Q: How can an antibody grip a surface where exposed hydrophobic side chains sit among charges of both signs?

A: It must cover the greasy parts while finding partners for the polar ones. Here that surface belongs to a WGR domain-containing protein from Eubacteriales. All structures and binding outcomes are predictions, with no affinity measurements behind them.

Q: The target sequence is: MEKRILISKILLFRDKIERWRICINYISNADFVLGYGFDKDKKMWKVYENNERGLKYEEYFKSEEEALEKLYKKVKFCYRTIK

The starting antibody Fv, our first template, is: VH: EVQLVESGGGLVQPGGSLRLSCAASGFTLSDYSMHWVRQAPGKGLEWVAYISRRGYRTDYADSVKGRFTISADTSKNTAYLQMNSLRAEDTAVYYCSRVDPKRRSLGVMDYWGQGTLVTVSS VL: DIQMTQSPSSLSASVGDRVTITCRASQAIYEYLAWYQQKPGKAPKLLIYAASKLQSGVPSRFSGSGSGTDFTLTISSLQPEDFATYYCQSIMNTYTFGQGTKVEIK

Folding the sequences together gives this model.
């Protein structure tokens, strides 16, 4: 799936997941974040989730598209569990 | 039709407090993200804070975290900015604006108020 | 955080000139960029959203282009009422404004 289309689909949830913030190609230390970004040290794409206690989940991918696909799944799951 | 009207600006001493109001008409405030943007005299625009639709999330610029609080009262269709521990560098015109979070290609401030001036001076 | 750098900081041009203002993001923001016009003493006005889409009621002499990090606002034939300061804004992760570009007529 084209990267731009995946980002667009993810961002449709931006204000539908209550307190959760979506971060696109941006590593944030804030609480309640679902995001992805490039880790310069590992030279890989990181998908991460911060809850109220900080980093809860991280997973690394070789391509940005794989990371975006994973983030999209996590965002959809978040939306379902909040509803 | 759609209107945003800011009020509550004025002259205040450093360390003081002010509460700004943003009264909305022509739309339901809780269906939109509401933002505050400020502009110091002769300077550019600086985003300050937002409250997401229905109030689930607030965020602040680093320069105001811990001092400013954005809120909304849906029964009055009004957003607020409580400003505490004011500093000279907070002197600015404060605008409120709305963002429609439902449209995937938007996230932009389509309507703005006229602004209210806050002057922090001893 | 995302930094937005506009160029030039100011310019002078004659009525009828083609004017180009650039905006650079410190990281890719794709099409999640807006352009605003602000006249002295007035609130900003939305011109362009999604990098290239013209807001309703905005004259067709305004256009936006770019995707990724480098963006351009173009006024194809400058009019006297276009005297203003122009701001770009990232809307992807934060709501960061560029520092502005002041356009002066002649």
């Amino acid at each position: 799936m084209e990267k731009r289309i995946l980002i667009s689909k993810i961002l449709l949830f931006r204000d539908k997941i209550e307190r959760w913030r979506i971060c696109i190609n941006y590593i944030s230390n804030a609480d309640f974040v679902l995001g992805y970004g490039f880790d310069k040290d590992k030279k890989m794409w990181k998908v991460y989730e911060n809850n109220e206690r900080g980093l809860k989940y991280e997973e690394y991918f070789k391509s940005e598209e794989e990371a975006l696909e994973k983030l999209y799944k996590k965002v959809k799951f978040c939306y379902r569990t909040i509803k | 039709e759609v209107q945003l009207v800011e009020s509550g600006g004025g002259l205040v001493q450093p360390g003081g407090s002010l509460r700004l109001s943003c009264a909305a008409s022509g739309f339901t405030l809780s269906d939109y993200s509401m933002h505050w943007v400020r502009q110091a005299p002769g300077k550019g625009l600086e985003w300050v804070a937002y409250i997401s639709r229905r109030g689930y999330r607030t965020d602040y610029a680093d320069s105001v975290k811990g001092r400013f609080t954005i809120s909304a009262d849906t029964s009055k269709n009004t957003a607020y900015l409580q400003m505490n521990s004011l500093r000279a560098e907070d002197t600015a015109v404060y605008y409120c604006s709305r963002v429609d979070p439902k449209r995937r290609s938007l996230g932009v401030m389509d309507y703005w108020g006229q602004g209210t001036l806050v002057t922090v001076s001893s | 955080d995302i930094q937005m750098t506009q160029s030039p900081s100011s310019l002078s041009a004659s009525v009828g000139d083609r004017v180009t203002i650039t905006c650079r993001a410190s990281q890719a923001i794709y099409e999640y960029l807006a352009w605003y016009q602000q006249k002295p003493g007035k609130a900003p006005k939305l011109l362009i959203y999604a990098a290239s889409k013209l807001q309703s009621g905005v004259p067709s002499r305004f256009s936006g282009s770019g995707s990724g990090t480098d963006f351009t606002l173009t006024i194809s034939s400058l009019q006297p009422e276009d005297f203003a300061t122009y701001y770009c804004q990232s809307i992807m992760n934060t709501y960061t404004f560029g520092q502005g570009t002041k356009v002066e007529i002649k």

Numbering is sequential along each chain. Round one changes heavy-chain Arg104 to Lys, heavy-chain Gly107 to Arg and light-chain Met92 to Leu. Arg104 has no lasting contact, Gly107 grazes target Arg14, and Met92 rests on target Ile24. Is the variant a stronger or weaker binder?

A: Stronger, as predicted, so it becomes the template. Lys104 stays uninvolved, and Arg107 lies against target Arg14 despite their like charges. Leu92 keeps the Ile24 contact and adds a backbone hydrogen bond to Arg14, while light-chain Ile91 and Asn93 each lose one. Leucine may fit better, but the three changes share the credit.

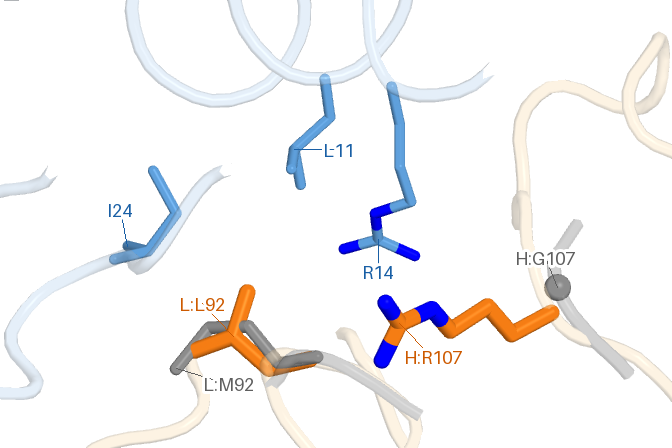
Light-chain Met92 to Leu and heavy-chain Gly107 to Arg near target Leu11, Arg14 and Ile24, with old side chains gray, new ones orange and target residues blue. Here and below, any dashes link polar atoms that lie close in one sampled model; some don't hold up in repeat predictions, and the text doesn't count them.

Q: Round two changes heavy-chain Arg53, which hydrogen-bonds to the target's Asp15 backbone, to Thr, and light-chain Leu92 to Gly. Does that leave binding intact?

A: No, predicted binding is severely impaired, and no reliable complex emerges. Threonine probably lacks the reach, and glycine has no side chain to cover target Ile24.

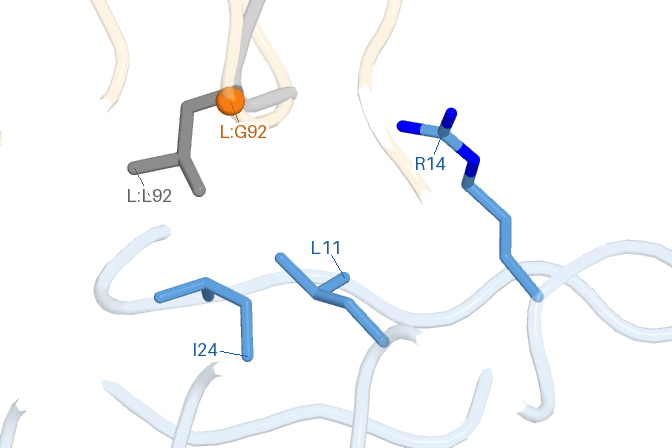
Light-chain Leu92 to Gly, with target Leu11, Arg14 and Ile24.

Q: Round three changes heavy-chain Leu106 to Ile and light-chain Ile91 to Ser. Both graze target Arg14, and Leu106 also brushes target Leu11. True or false: the variant binds less tightly than the template.

A: True, by prediction. Ile106 has no persistent contact, and Ser91 still skims Arg14. Such small contact differences hardly explain the loss.

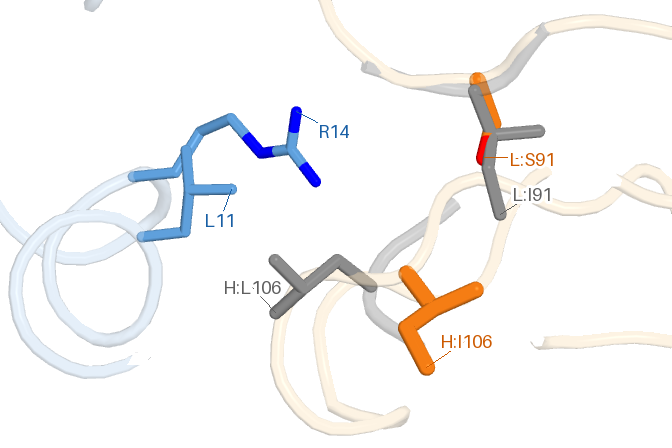
Heavy-chain Leu106 to Ile and light-chain Ile91 to Ser, with target Leu11 and Arg14.

Q: Round four changes only light-chain Leu92, which sits on target Ile24, to Phe. Stronger or weaker?

A: Far weaker in the prediction, with no trustworthy binding arrangement. Both residues are hydrophobic, so the ring is probably too bulky or the wrong shape.

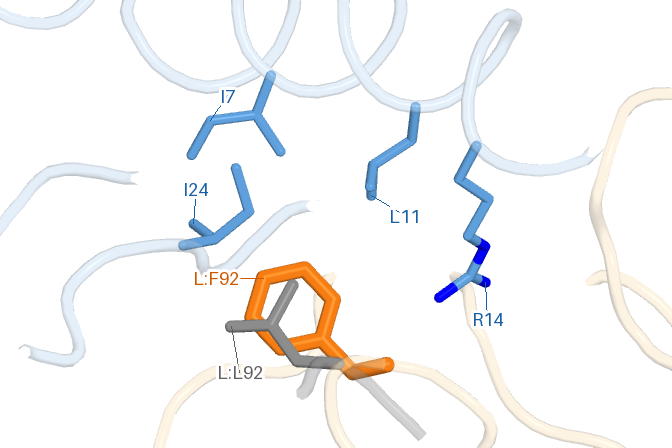
Light-chain Leu92 to Phe, with target Ile7, Leu11, Arg14 and Ile24.

Q: Round five changes heavy-chain Arg53 to Gln, heavy-chain Arg107 to Ile and light-chain Leu92 to Ile. They contact target Asp15, Arg14, and both Arg14 and Ile24, respectively. Does binding survive intact?

A: No, modelled binding suffers. Ile107 still leans on Arg14, but Gln53 only brushes Asp15, and Ile92 touches target Leu11 and Ile24 without bonding to Arg14. Heavy-chain Arg57 also loses its bond to the target's Trp20 backbone. The lost hydrogen bonds may outweigh the extra packing.

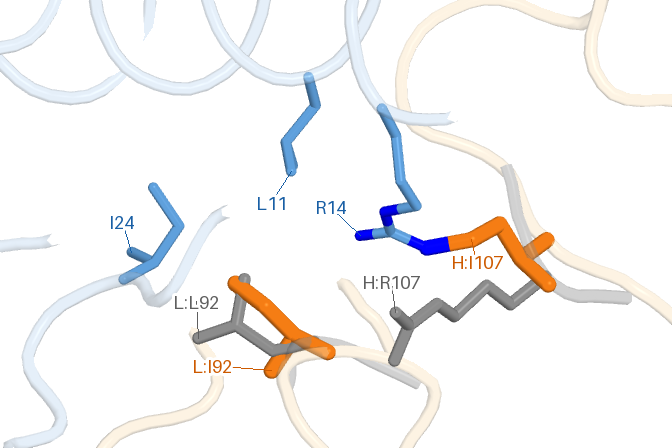
Light-chain Leu92 to Ile and heavy-chain Arg107 to Ile, with target Leu11, Arg14 and Ile24.

Q: Round six changes heavy-chain Arg57 to Asn and light-chain Leu92 to Asp. On the target, Arg57 salt-bridges Asp15, bonds to the Glu18 and Trp20 backbones, and lies along Arg19 and Arg21, while Leu92 covers Ile24. True or false: binding weakens.

A: True, it is predicted to weaken greatly, leaving no dependable pose. Asparagine is probably too short for that network, and aspartate puts a charge against a hydrophobic patch.

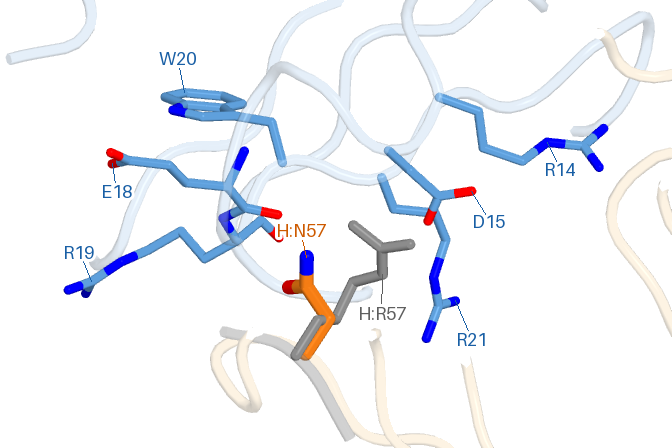
Heavy-chain Arg57 to Asn, overlaid on the template's pose, with target Asp15 and Glu18 through Arg21.

Q: Round seven changes that same heavy-chain Arg57 to Val, light-chain Tyr30 to Gly and light-chain Tyr32 to Phe. Tyr30 touches target Lys3 and Ile7 and hydrogen-bonds to target Glu64; Tyr32 covers target Ile7 and Leu11. Stronger or weaker?

A: Much weaker is the prediction, with no convincing complex. Valine cannot replace arginine's side-chain bonds and glycine removes a ring from the target's helix, so either could be responsible. Phe32 cannot be judged separately.

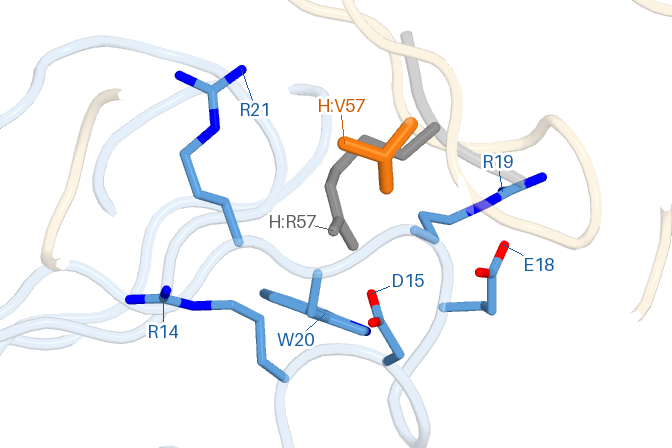
Heavy-chain Arg57 to Val, with target Asp15 and Glu18 through Arg21.

Q: Round eight changes heavy-chain Tyr56 to Arg, heavy-chain Arg57 to Glu and light-chain Tyr30 to His. Tyr56 rests on target Glu18, and the other two hold the contacts just described. Is binding preserved?

A: No, computed binding falls sharply and the pose is uncertain. Arg56 and Glu57 might seem to complement target Glu18 and Arg21, but glutamate could repel target Asp15 and cannot donate arginine's hydrogen bonds.

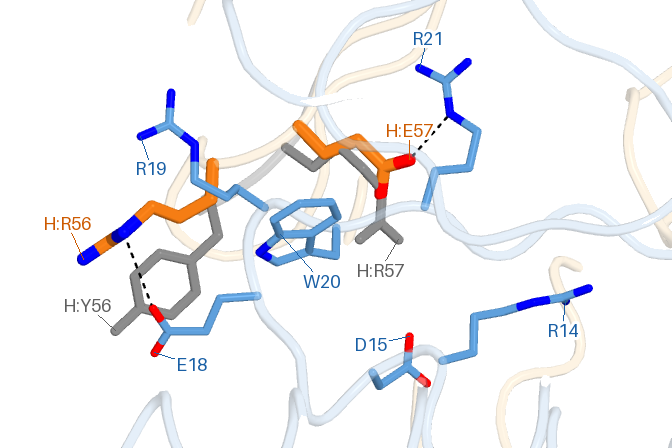
Heavy-chain Arg57 to Glu and Tyr56 to Arg, with target Asp15 and Glu18 through Arg21.

Q: Round nine changes heavy-chain Arg107, lying against target Arg14, back to Gly. True or false: the variant binds less tightly.

A: False; predicted binding is roughly equal, and the template stays. Gly107 makes no lasting contact, while light-chain Ile91 regains its backbone bond to Arg14. Arginine's packing perhaps only offsets its charge repulsion, suggesting that round one's gain comes from the other changes.

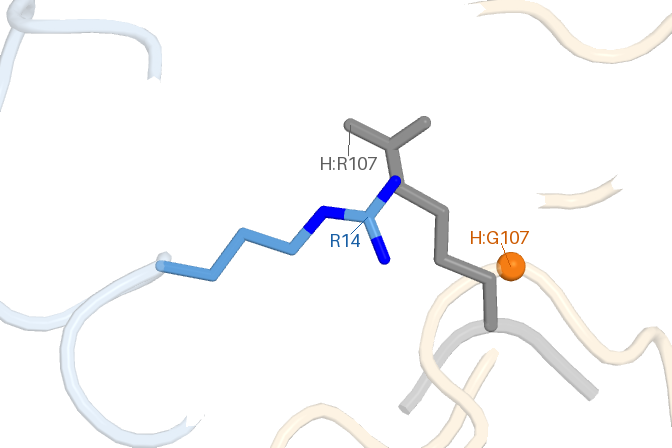
Heavy-chain Arg107 to Gly, with target Arg14.

Q: Round ten changes heavy-chain Arg107 to His and light-chain Ile91 to Val. The first presses on target Arg14, and the second barely reaches it. Stronger or weaker?

A: Stronger in the prediction, making this the template. His107 packs against and hydrogen-bonds to both target Arg14 and Asp15. Val91 bonds to Arg14 through its backbone, and heavy-chain Tyr50 gains a bond to Asp15. Histidine can both donate and accept hydrogen bonds, which plausibly suits this oppositely charged pair, though valine may contribute too.

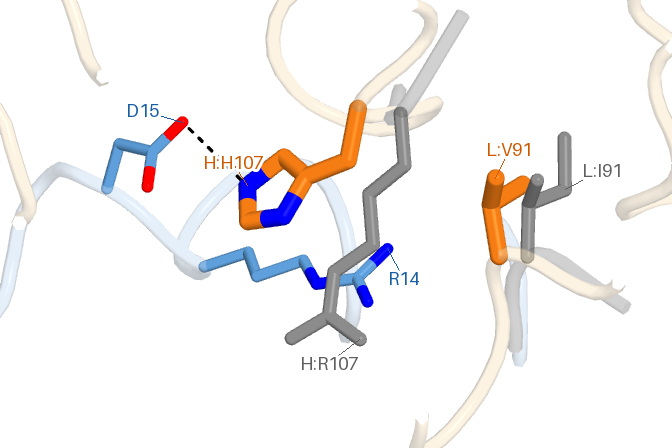
Heavy-chain Arg107 to His and light-chain Ile91 to Val, with target Arg14 and Asp15.

Q: Round eleven changes heavy-chain Arg57 to Leu, light-chain Tyr32 to Phe and light-chain Leu92 to Arg. In that order, they touch target Asp15, Arg19 and Arg21; Ile7 and Leu11; and Ile24. Does binding hold?

A: No, it is predicted to be badly impaired, without a credible pose. The likely trouble is a hydrocarbon replacing a salt-bridge partner and a charge landing beside Ile24.

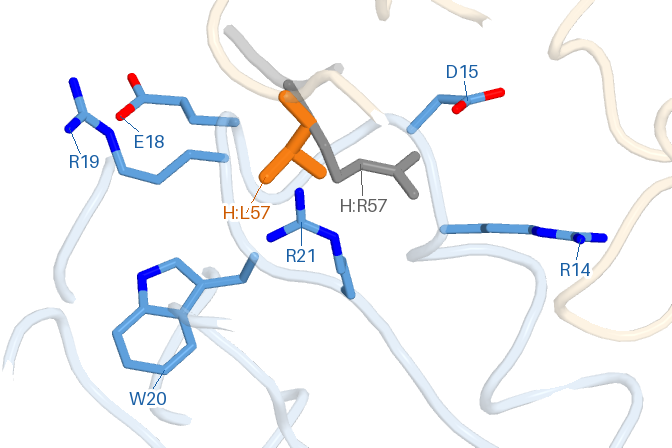
Heavy-chain Arg57 to Leu, overlaid on the template's pose, with target Asp15 and Glu18 through Arg21.

Q: Round twelve changes heavy-chain Tyr56 to His, heavy-chain Arg57 to Tyr and light-chain Val91 to Ile. Tyr56 covers target Glu18, Arg57 salt-bridges target Asp15, and Val91 bonds to target Arg14. True or false: binding loosens.

A: True, as modelled. His56 shifts to target Arg19, and Ile91 keeps the backbone bond. Tyr57 packs along target Arg19 and Arg21 and bonds to the latter, but the salt bridge goes, as does heavy-chain Thr58's bond to Arg21. Tyrosine may replace only part of arginine's role.

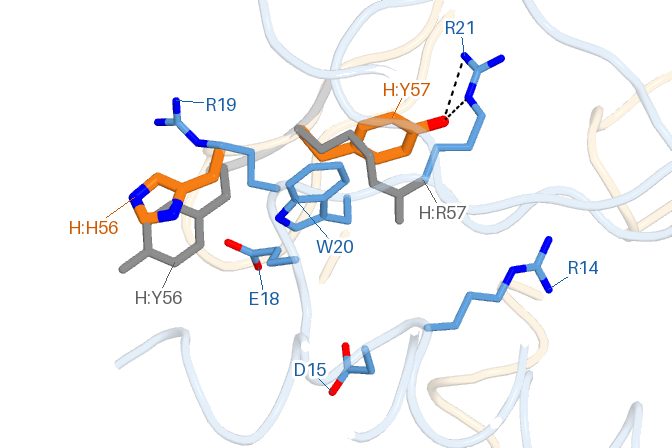
Heavy-chain Arg57 to Tyr and Tyr56 to His, with target Asp15 and Glu18 through Arg21.

Q: Round thirteen changes heavy-chain Ser52, which has no stable target contact, to Thr. Stronger or weaker?

A: Predicted stronger, and it becomes the template. Thr52 makes no lasting contact either, but heavy-chain Arg57 trades its salt bridge for bonds to the backbones of target Arg19, Asp31 and Phe32. Heavy-chain Tyr50 and Thr58 lose their bonds to the target. The added methyl may act indirectly by reshaping the loop.

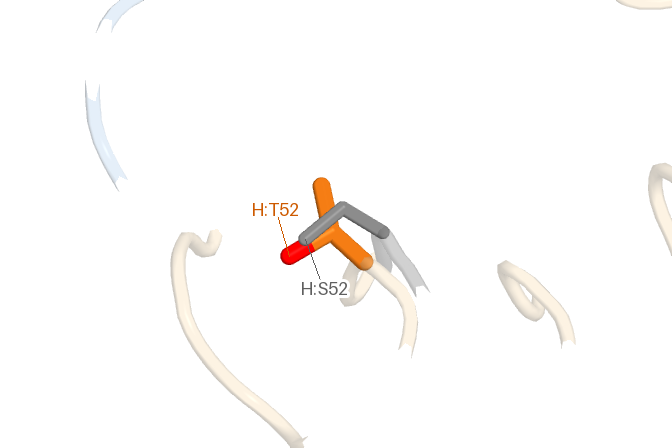
Heavy-chain Ser52 to Thr, with no target residue near enough to draw.

Q: Round fourteen changes light-chain Val91, whose backbone bonds to target Arg14, to Ile. Is binding left intact?

A: No, expected binding declines. The bond persists, but light-chain Asn93 and Thr94 stop packing on target Ile24 and Tyr26, respectively. The larger side chain may nudge the loop out of place.

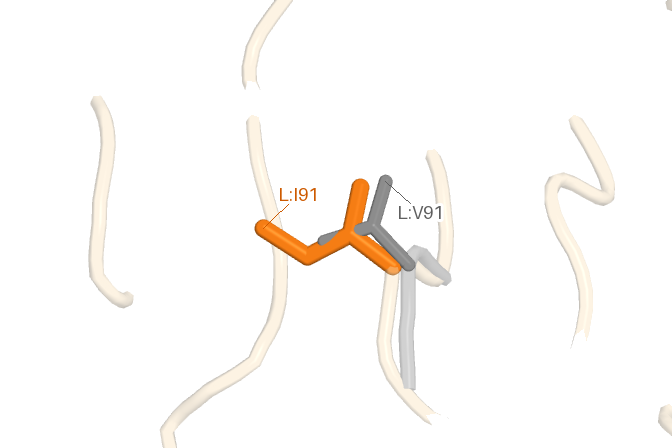
Light-chain Val91 to Ile, with no target residue near enough to draw.

Q: Round fifteen changes heavy-chain Tyr56, resting on target Glu18, to Gly. True or false: the variant binds less tightly.

A: True, the prediction is weaker. Gly56 forms a backbone hydrogen bond to Glu18, which apparently cannot make up for the ring's packing.

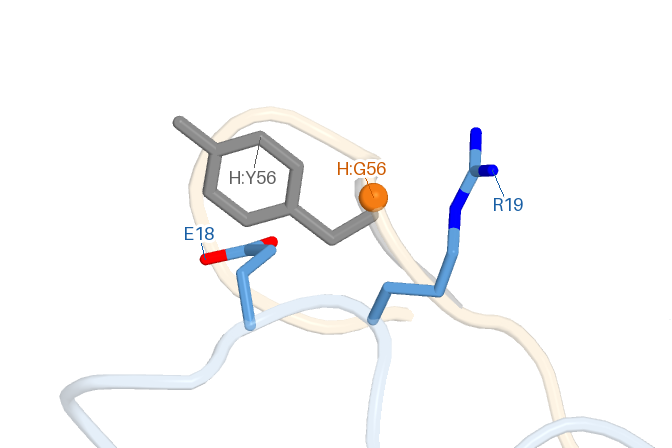
Heavy-chain Tyr56 to Gly, with target Glu18 and Arg19.

Q: Which design comes out best?

A: Round thirteen's, carrying heavy-chain Thr52, Lys104 and His107 with light-chain Val91 and Leu92. It is predicted to bind far better than the start, with a confidently modelled interface. Its sequence is: VH: EVQLVESGGGLVQPGGSLRLSCAASGFTLSDYSMHWVRQAPGKGLEWVAYITRRGYRTDYADSVKGRFTISADTSKNTAYLQMNSLRAEDTAVYYCSRVDPKRKSLHVMDYWGQGTLVTVSS VL: DIQMTQSPSSLSASVGDRVTITCRASQAIYEYLAWYQQKPGKAPKLLIYAASKLQSGVPSRFSGSGSGTDFTLTISSLQPEDFATYYCQSVLNTYTFGQGTKVEIK

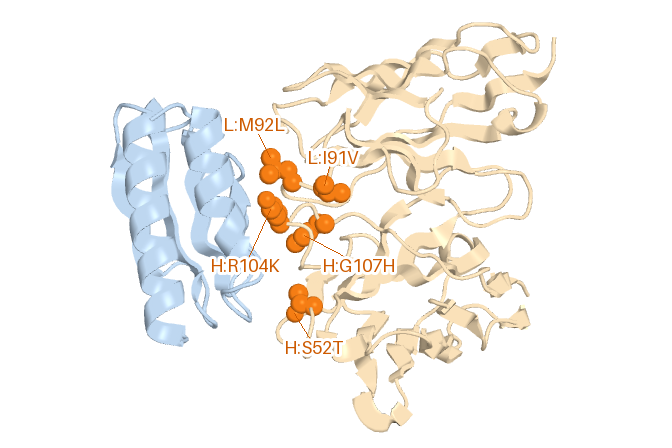
The final complex, with the target pale blue, the binder pale orange and side chains that differ from the start as orange spheres.

Q: What does this target want from a binder?

A: On the light chain, the predictions favor leucine at 92 against target Ile24, and valine over isoleucine at 91, both with backbone bonds to target Arg14. Tyr30 and Tyr32 cover target Ile7 and Leu11, while Asn93 and Thr94 meet target Tyr26.

On the heavy chain, they favor histidine at 107, joining Ser105 at target Arg14 and Asp15, and tyrosine at 56 over target Glu18. Arginines at 53 and 57 supply long hydrogen-bond donors to the target's backbone, with threonine at 52 apparently helping indirectly.

They disfavor phenylalanine at light-chain 92 and glycine at heavy-chain 56. Glycine or a charge at light-chain 92, and replacing either of those arginines, also look risky, though these are only tested alongside other changes.